# Substitutions in a nanobody designed against a bacterial N-acetyltransferase

The nanobody covered a surface of a bacterial N-acetyltransferase formed mainly by the extended N-terminal segment and one face of a neighbouring helix, where aliphatic side chains lay among polar and charged ones. All structures and outcomes described here were computed rather than measured, and real binding may differ.

Target sequence: MSEHVLKHNQKENKYEFHIDGHIAYITYDNQDGVLHLTHTIVPDALAGKGLAKKLTIAVMNEIELQGLKVQPQCSYIVAFMEKNPEYQHLQG

Starting nanobody: QLQLVESGGGLVQAGGSLRLSCTASGSPRGMGWFRQGPGKEREFVAYINIEYGILYYADSVKGRFTISRDNAKNTLYLQMNSLKSEDTAVYYCAAQRAGGLRTLVWGKGTRVTVSS

Modelled complex:
């Protein structure tokens, strides 16, 4: 059914996909319920699989499930929000 | 109209297993489980983004609980293994309706009690 489980590394402020021994992740700073999404990292071993988009969508859903808001800081996520208006309601 | 009907709650010994079910009357964009323990706020347990095939688990249940869905029956399951006393709660099915608005619809809840 589903290919990926989103993992929340709370101690390091990361949301992660663990795939084939590699980790793709988004980092954040939480400022009073607004998550400032600072970096998007997909290792070269996982490149070309659309994982940056899937990971961003997964994190946006997680933020919504938690009742939080987002402030995109990472250039990938800034562009994602412009291209995907359905998530723009999450900006805080 | 999206409506949710839950079942499967009960009394179970620590270390035991239980499976919760939730049948939806519509076509939700996502479905999941939340729970509220005694004296606690409602907390996220597990969720499926149906559109993108993404599974979410709270850290407290990872490796012990499995969320799954039977598309033919429009039914969400939560398989709960290795139950602990801290899993005692009312478990609520929640579903995100189709059409792009993010409004959760909630079930009435099913009580799970884990005895030591």
């Amino acid at each position: 059914m589903s290919e990926h489980v989103l993992k929340h590394n709370q101690k390091e402020n990361k949301y992660e996909f663990h795939i084939d021994g590699h980790i793709a992740y988004i980092t954040y700073d939480n400022q009073d319920g607004v998550l400032h999404l600072t970096h998007t990292i997909v290792p070269d071993a996982l490149a070309g699989k659309g994982l940056a988009k899937k990971l961003t969508i997964a994190v946006m859903n997680e933020i919504e499930l938690q009742g939080l808001k987002v402030q995109p800081q990472c250039s990938y996520i800034v562009a994602f929000m412009e291209k995907n208006p359905e998530y723009q309601h999450l900006q805080g | 109209q999206l409506q949710l009907v839950e079942s499967g709650g009960g009394l179970v010994q620590a270390g035991g297993s239980l499976r919760l079910s939730c049948t939806a009357s519509g076509s939700p964009r996502g479905m999941g489980w939340f729970r509220q323990g005694p004296g606690k706020e409602r907390e996220f347990v597990a969720y499926i983004n149906i559109e993108y095939g993404i599974l979410y688990y709270a850290d407290s249940v990872k490796g012990r609980f499995t969320i799954s869905r039977d598309n033919a029956k429009n039914t969400l399951y939560l398989q709960m293994n290795s139950l602990k006393s801290e899993d005692t709660a009312v478990y609520y099915c929640a579903a995100q309706r189709a059409g792009g608005l993010r409004t959760l619809v909630w079930g009435k809840g099913t009580r799970v009690t884990v005895s030591s």

Numbering is sequential along each chain and follows no antibody scheme. Residues belong to the nanobody unless labelled as the target's.

In the starting model, F34, F44 and Y47 gathered around target L65. In CDR2, the L55 backbone paired with target H4 and L6, while Y56 lay between target L6 and the helix.

## 1. N49D

N49D, in CDR2, ranked far higher than the starting design and became the current lead. Both asparagine and aspartate hydrogen-bonded to target N61, and Y56 lost its hydrogen bond to the backbone of target A58. A carboxylate may be the better acceptor for the target amide, but the contacts did not explain so large a gain.

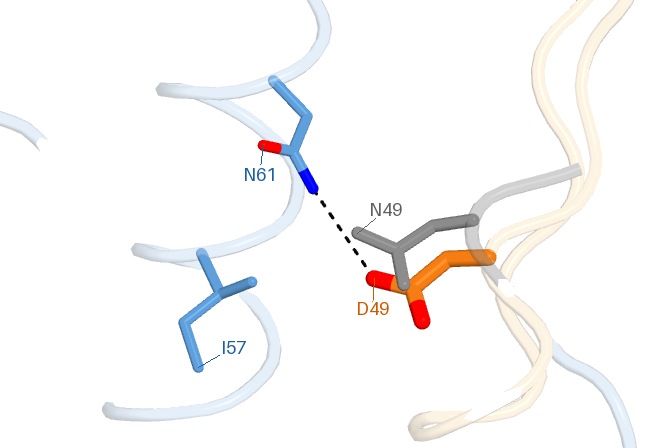
N49D beside target I57 and N61, with the old side chain in gray, the new one in orange and target residues in blue. Here and below, any dashes link polar atoms that lie close in one sampled model; the text goes by what most predictions agree on, which may be fewer bonds.

## 2. I54M/L55N

The CDR2 mutant I54M/L55N scored far below the current lead. I54 had rested against target F17 and A58, and L55 against target V5. The mutant could not be placed reliably on the target, so its contacts were unknown and the effects of the two substitutions could not be separated.

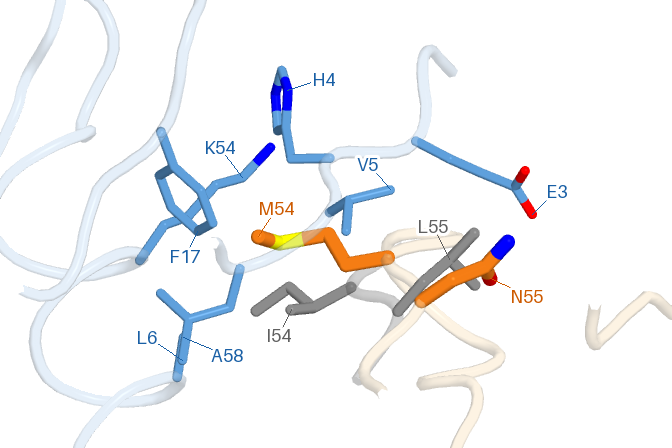
I54M/L55N laid onto the earlier design's pose, near target H4, V5, L6, F17 and A58.

## 3. Y56V

Predicted affinity was much lower with Y56V. The tyrosine had touched target L6, A58, N61, E62 and L65 and hydrogen-bonded to target N61, whereas valine reached only target L6. The short, branched side chain probably could not span the gap to the helix, and new contacts from R29 and I54 did not compensate.

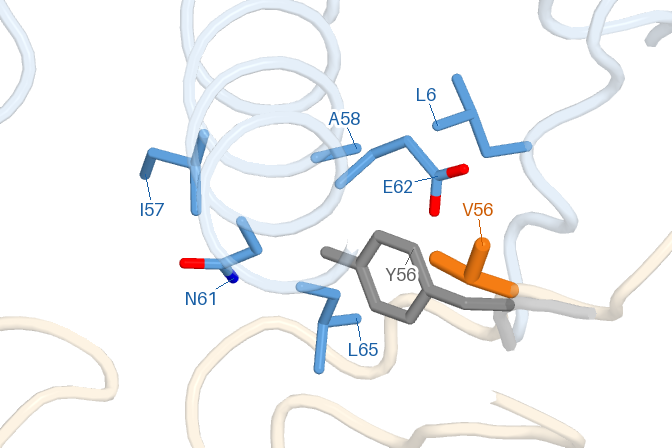
Y56V among target L6, A58, N61, E62 and L65.

## 4. Y47V

Y47V, on the strand leading into CDR2, was expected to reduce affinity sharply. Valine still touched target L65, but L101 in CDR3 lost its contacts with target N61, E64 and L65. The aromatic ring may therefore have supported the neighbouring loop as well as covering the target leucine.

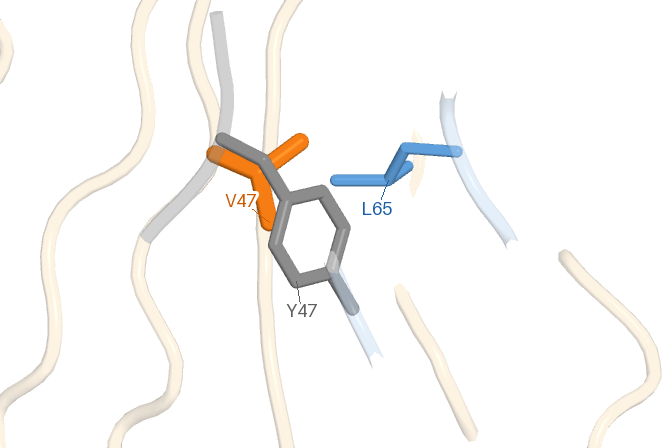
Y47V next to target L65.

## 5. R102T

The CDR3 substitution R102T ranked far lower than the current lead. Threonine kept both the backbone hydrogen bond to target E64 and the packing against target H89, so the contacts left the drop unexplained. Removing a positive charge near acidic target residues was one possible cause.

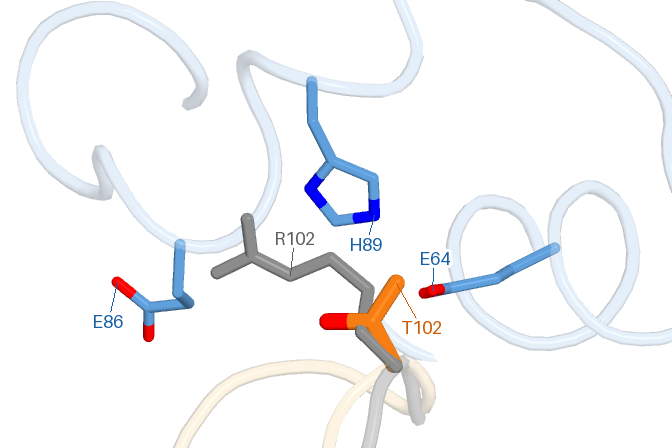
R102T with target E64, E86 and H89.

## 6. Y52F/I54T

Together, Y52F/I54T scored far below the current lead. F52 retained contact with target I57 and added target K54, while T54 kept target F17 but lost target A58. A smaller, more polar residue at position 54 may have suited this nonpolar patch poorly, although the missing hydroxyl at position 52 could also have mattered.

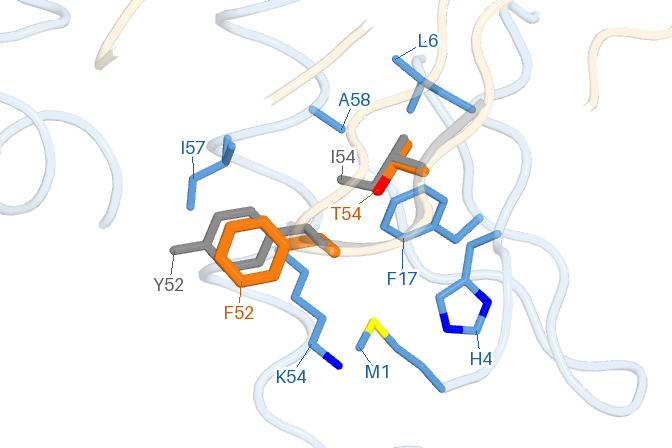
Y52F/I54T near target F17, K54, I57 and A58.

## 7. E51Q/L101S

E51Q/L101S left predicted affinity essentially unchanged and was not retained. Neither residue at CDR2 position 51 engaged the target consistently, and serine gave up the packing of L101 against target N61, E64 and L65. Meanwhile, R102 exchanged target H89 for target Y87 and gained a hydrogen bond to target N61 and a salt bridge to target E64, which may have offset the loss.

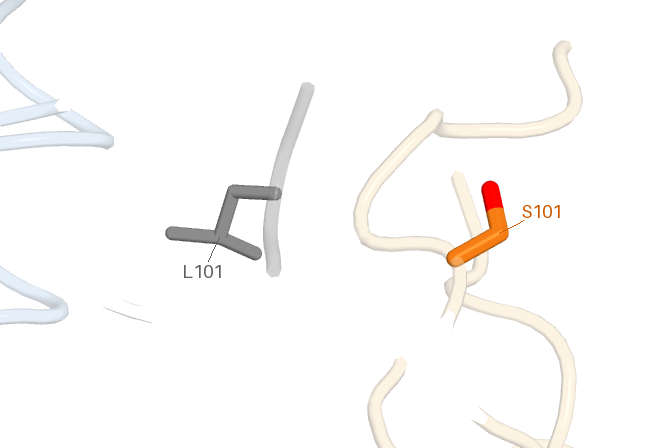
L101S with the old binder laid onto the new pose and no target residue close enough to be drawn.

## 8. L55N

On its own, L55N ranked far lower than the current lead. Asparagine hydrogen-bonded to target E3, but the backbone pairing with target H4 and L6 disappeared, as did the packing of positions 55 and 57 against target V5. I54 and L101 also lost contacts. Leucine's nonpolar side chain probably helped hold the paired backbones in register.

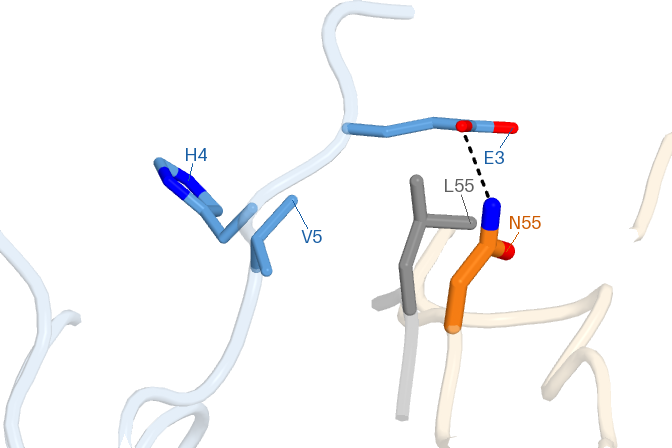
L55N alongside target E3, H4 and V5.

## 9. Y56W

With Y56W, predicted affinity fell steeply. Tryptophan touched target L6 and N61 but not target A58, E62 or L65, and neither it nor D49 hydrogen-bonded to target N61. Y47 also parted from target L65, suggesting that the larger ring disturbed the surrounding fit.

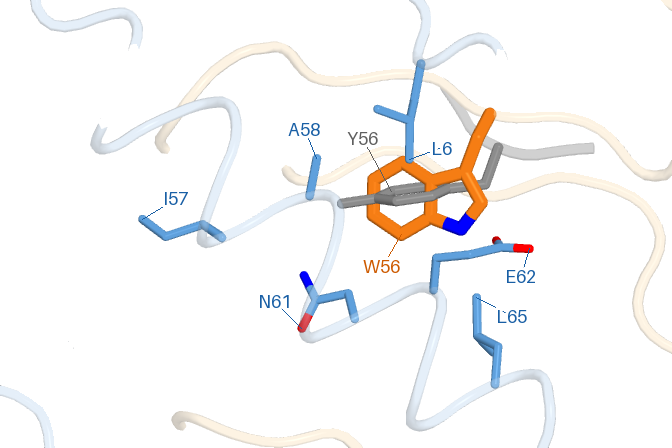
Y56W with target L6, A58, N61, E62 and L65.

## 10. Y56L

Y56L scored about level with the current lead, which kept its tyrosine. Like tryptophan, leucine touched only target L6 and N61, and the same hydrogen bonds were lost. Here, however, Y47 stayed on target L65, and R29, Y52 and I54 found new partners. Leucine may have been long enough to reach the helix without crowding its neighbours.

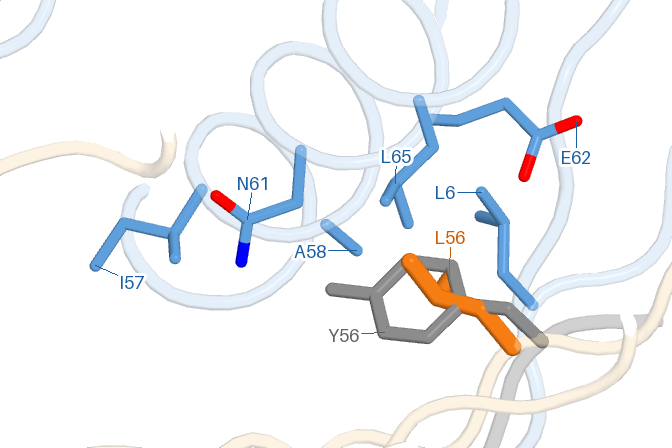
Y56L amid target L6, I57, A58, N61, E62 and L65.

## 11. Q96R

Q96R, in CDR3, was expected to enhance affinity and joined N49D in the current lead. Glutamine had made no stable contact, whereas arginine formed a salt bridge with target E64. L101 left the helix, R102 bonded to target N61 and E64, and R29 paired with target E86. Better charge complementarity with this acidic patch was a plausible source of the gain.

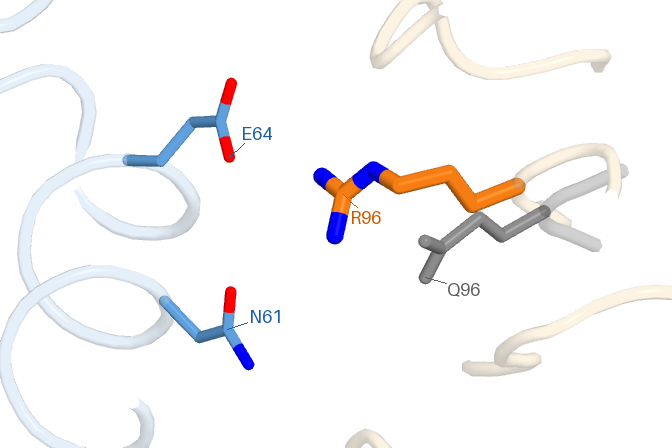
Q96R near target N61 and E64.

## 12. Y52K

The CDR2 mutant Y52K ranked alongside the current lead and was not carried forward. Lysine preserved the backbone hydrogen bond to target K54 and the packing on target I57, so neither required an aromatic ring. D59 gained packing against target H8, while the links from R29 to target E86 and from D49 to target N61 were lost.

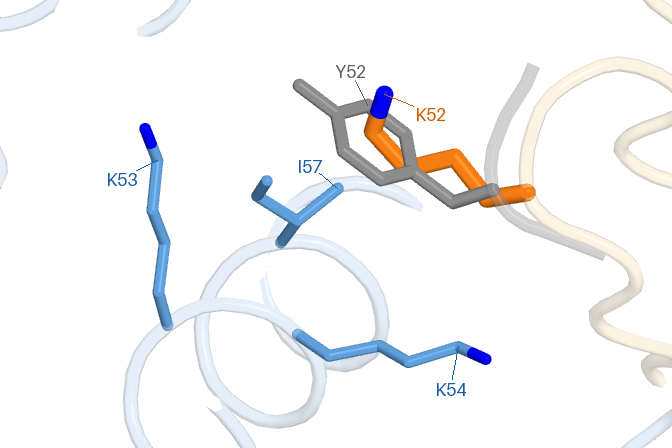
Y52K beside target K53, K54 and I57.

## 13. G53H/Y56R

Predicted affinity was far lower for G53H/Y56R. H53 kept glycine's backbone pairing with target H4 and added contacts with target M1 and E3. R56 formed a salt bridge with target E62 but no longer touched target A58, N61 or L65, and F44 also left target L65. A charged group may have been a poor exchange for that packing, though the histidine could have contributed too.

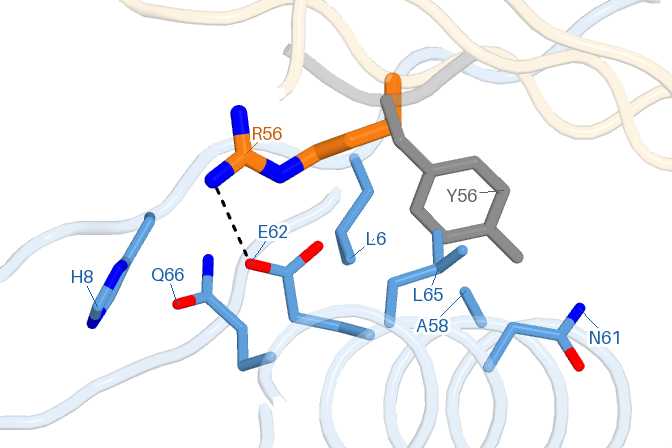
Y56R among target L6, A58, N61, E62 and L65.

## 14. R29S/Y52R

R29S/Y52R scored above the current lead, and both substitutions were kept. In CDR1, serine gave up the salt bridge to target E86, while R52 contacted target K54 and I57 as tyrosine had. Elsewhere, R96 replaced D49 as a hydrogen-bond partner of target N61, D59 packed against target H8, and R102 lost a salt bridge to target E86. The substituted residues gained no contacts, so the benefit may have been indirect.

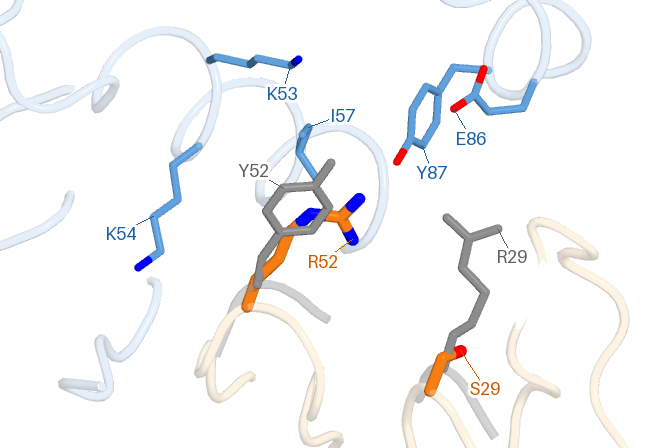
R29S/Y52R with target K53, K54, I57, E86 and Y87.

## 15. R52F

R52F was expected to reduce affinity. Phenylalanine maintained arginine's contacts with target K54 and I57, so these did not account for the decline. The visible change was at target N61, which lost its hydrogen bond with R96 and regained the one with D49.

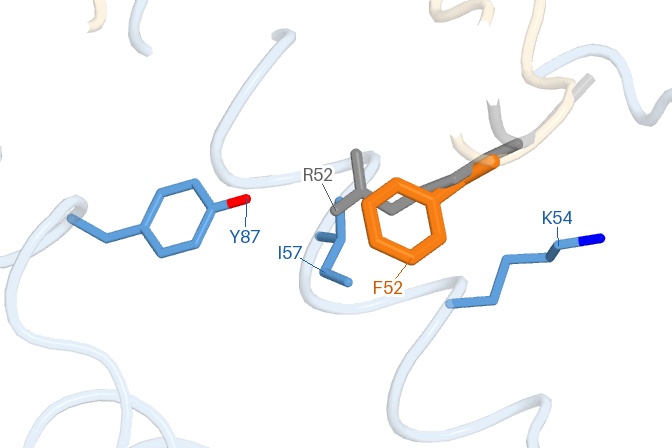
R52F near target K54, I57 and Y87.

## 16. R52Y

The reversion R52Y ranked lower than the current lead. Contacts with target K54 and I57 persisted, but target N61 again switched from R96 to D49. D59 lost its packing on target H8, and R102 touched target H89. Because S29 was held constant, this comparison isolated a preference for arginine over tyrosine in that background, possibly acting through the rest of the interface.

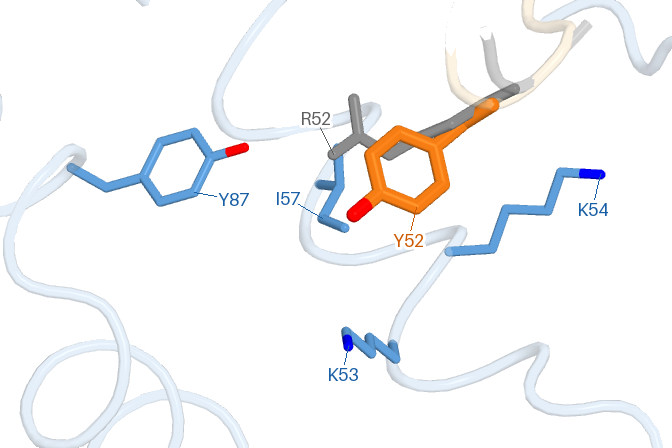
R52Y beside target K53, K54, I57 and Y87.

## The final design and what the predictions favored

The best design carried R29S/N49D/Y52R/Q96R. It ranked far higher than the start, and its interface was predicted with confidence.

Final nanobody: QLQLVESGGGLVQAGGSLRLSCTASGSPSGMGWFRQGPGKEREFVAYIDIERGILYYADSVKGRFTISRDNAKNTLYLQMNSLKSEDTAVYYCAARRAGGLRTLVWGKGTRVTVSS

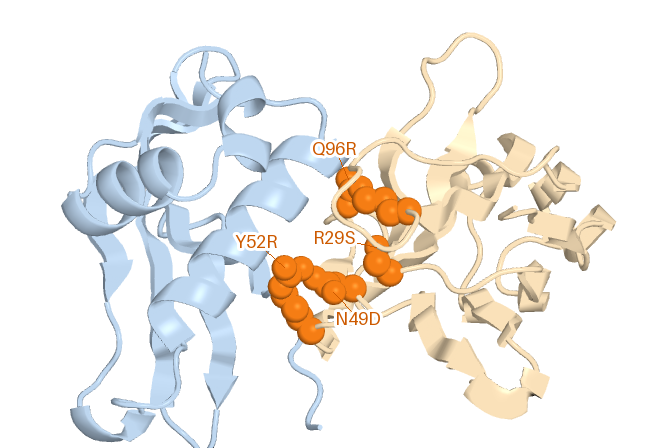
The final complex, with the target in pale blue, the binder in pale orange and side chains that differ from the start as orange spheres.

The predictions favored a binder that paired its backbone with target H4 and L6 through G53 and L55, surrounded by nonpolar packing: L55 and Y57 on target V5, I54 on target F17 and A58, and aromatic F34, F44 and Y47 around target L65. Position 56 was best served by tyrosine or leucine, which reached from target L6 to the helix.

Around this core, the models preferred arginine at positions 96 and 102, next to target N61 and E64. They also preferred aspartate to asparagine at position 49 and, alongside S29, arginine to an aromatic residue at position 52, for reasons the contacts left unclear.

The predictions argued against valine at position 47, asparagine at 55, valine or tryptophan at 56, and threonine at 102. Y52F/I54T and G53H/Y56R were also disfavored, although they were assessed only as pairs.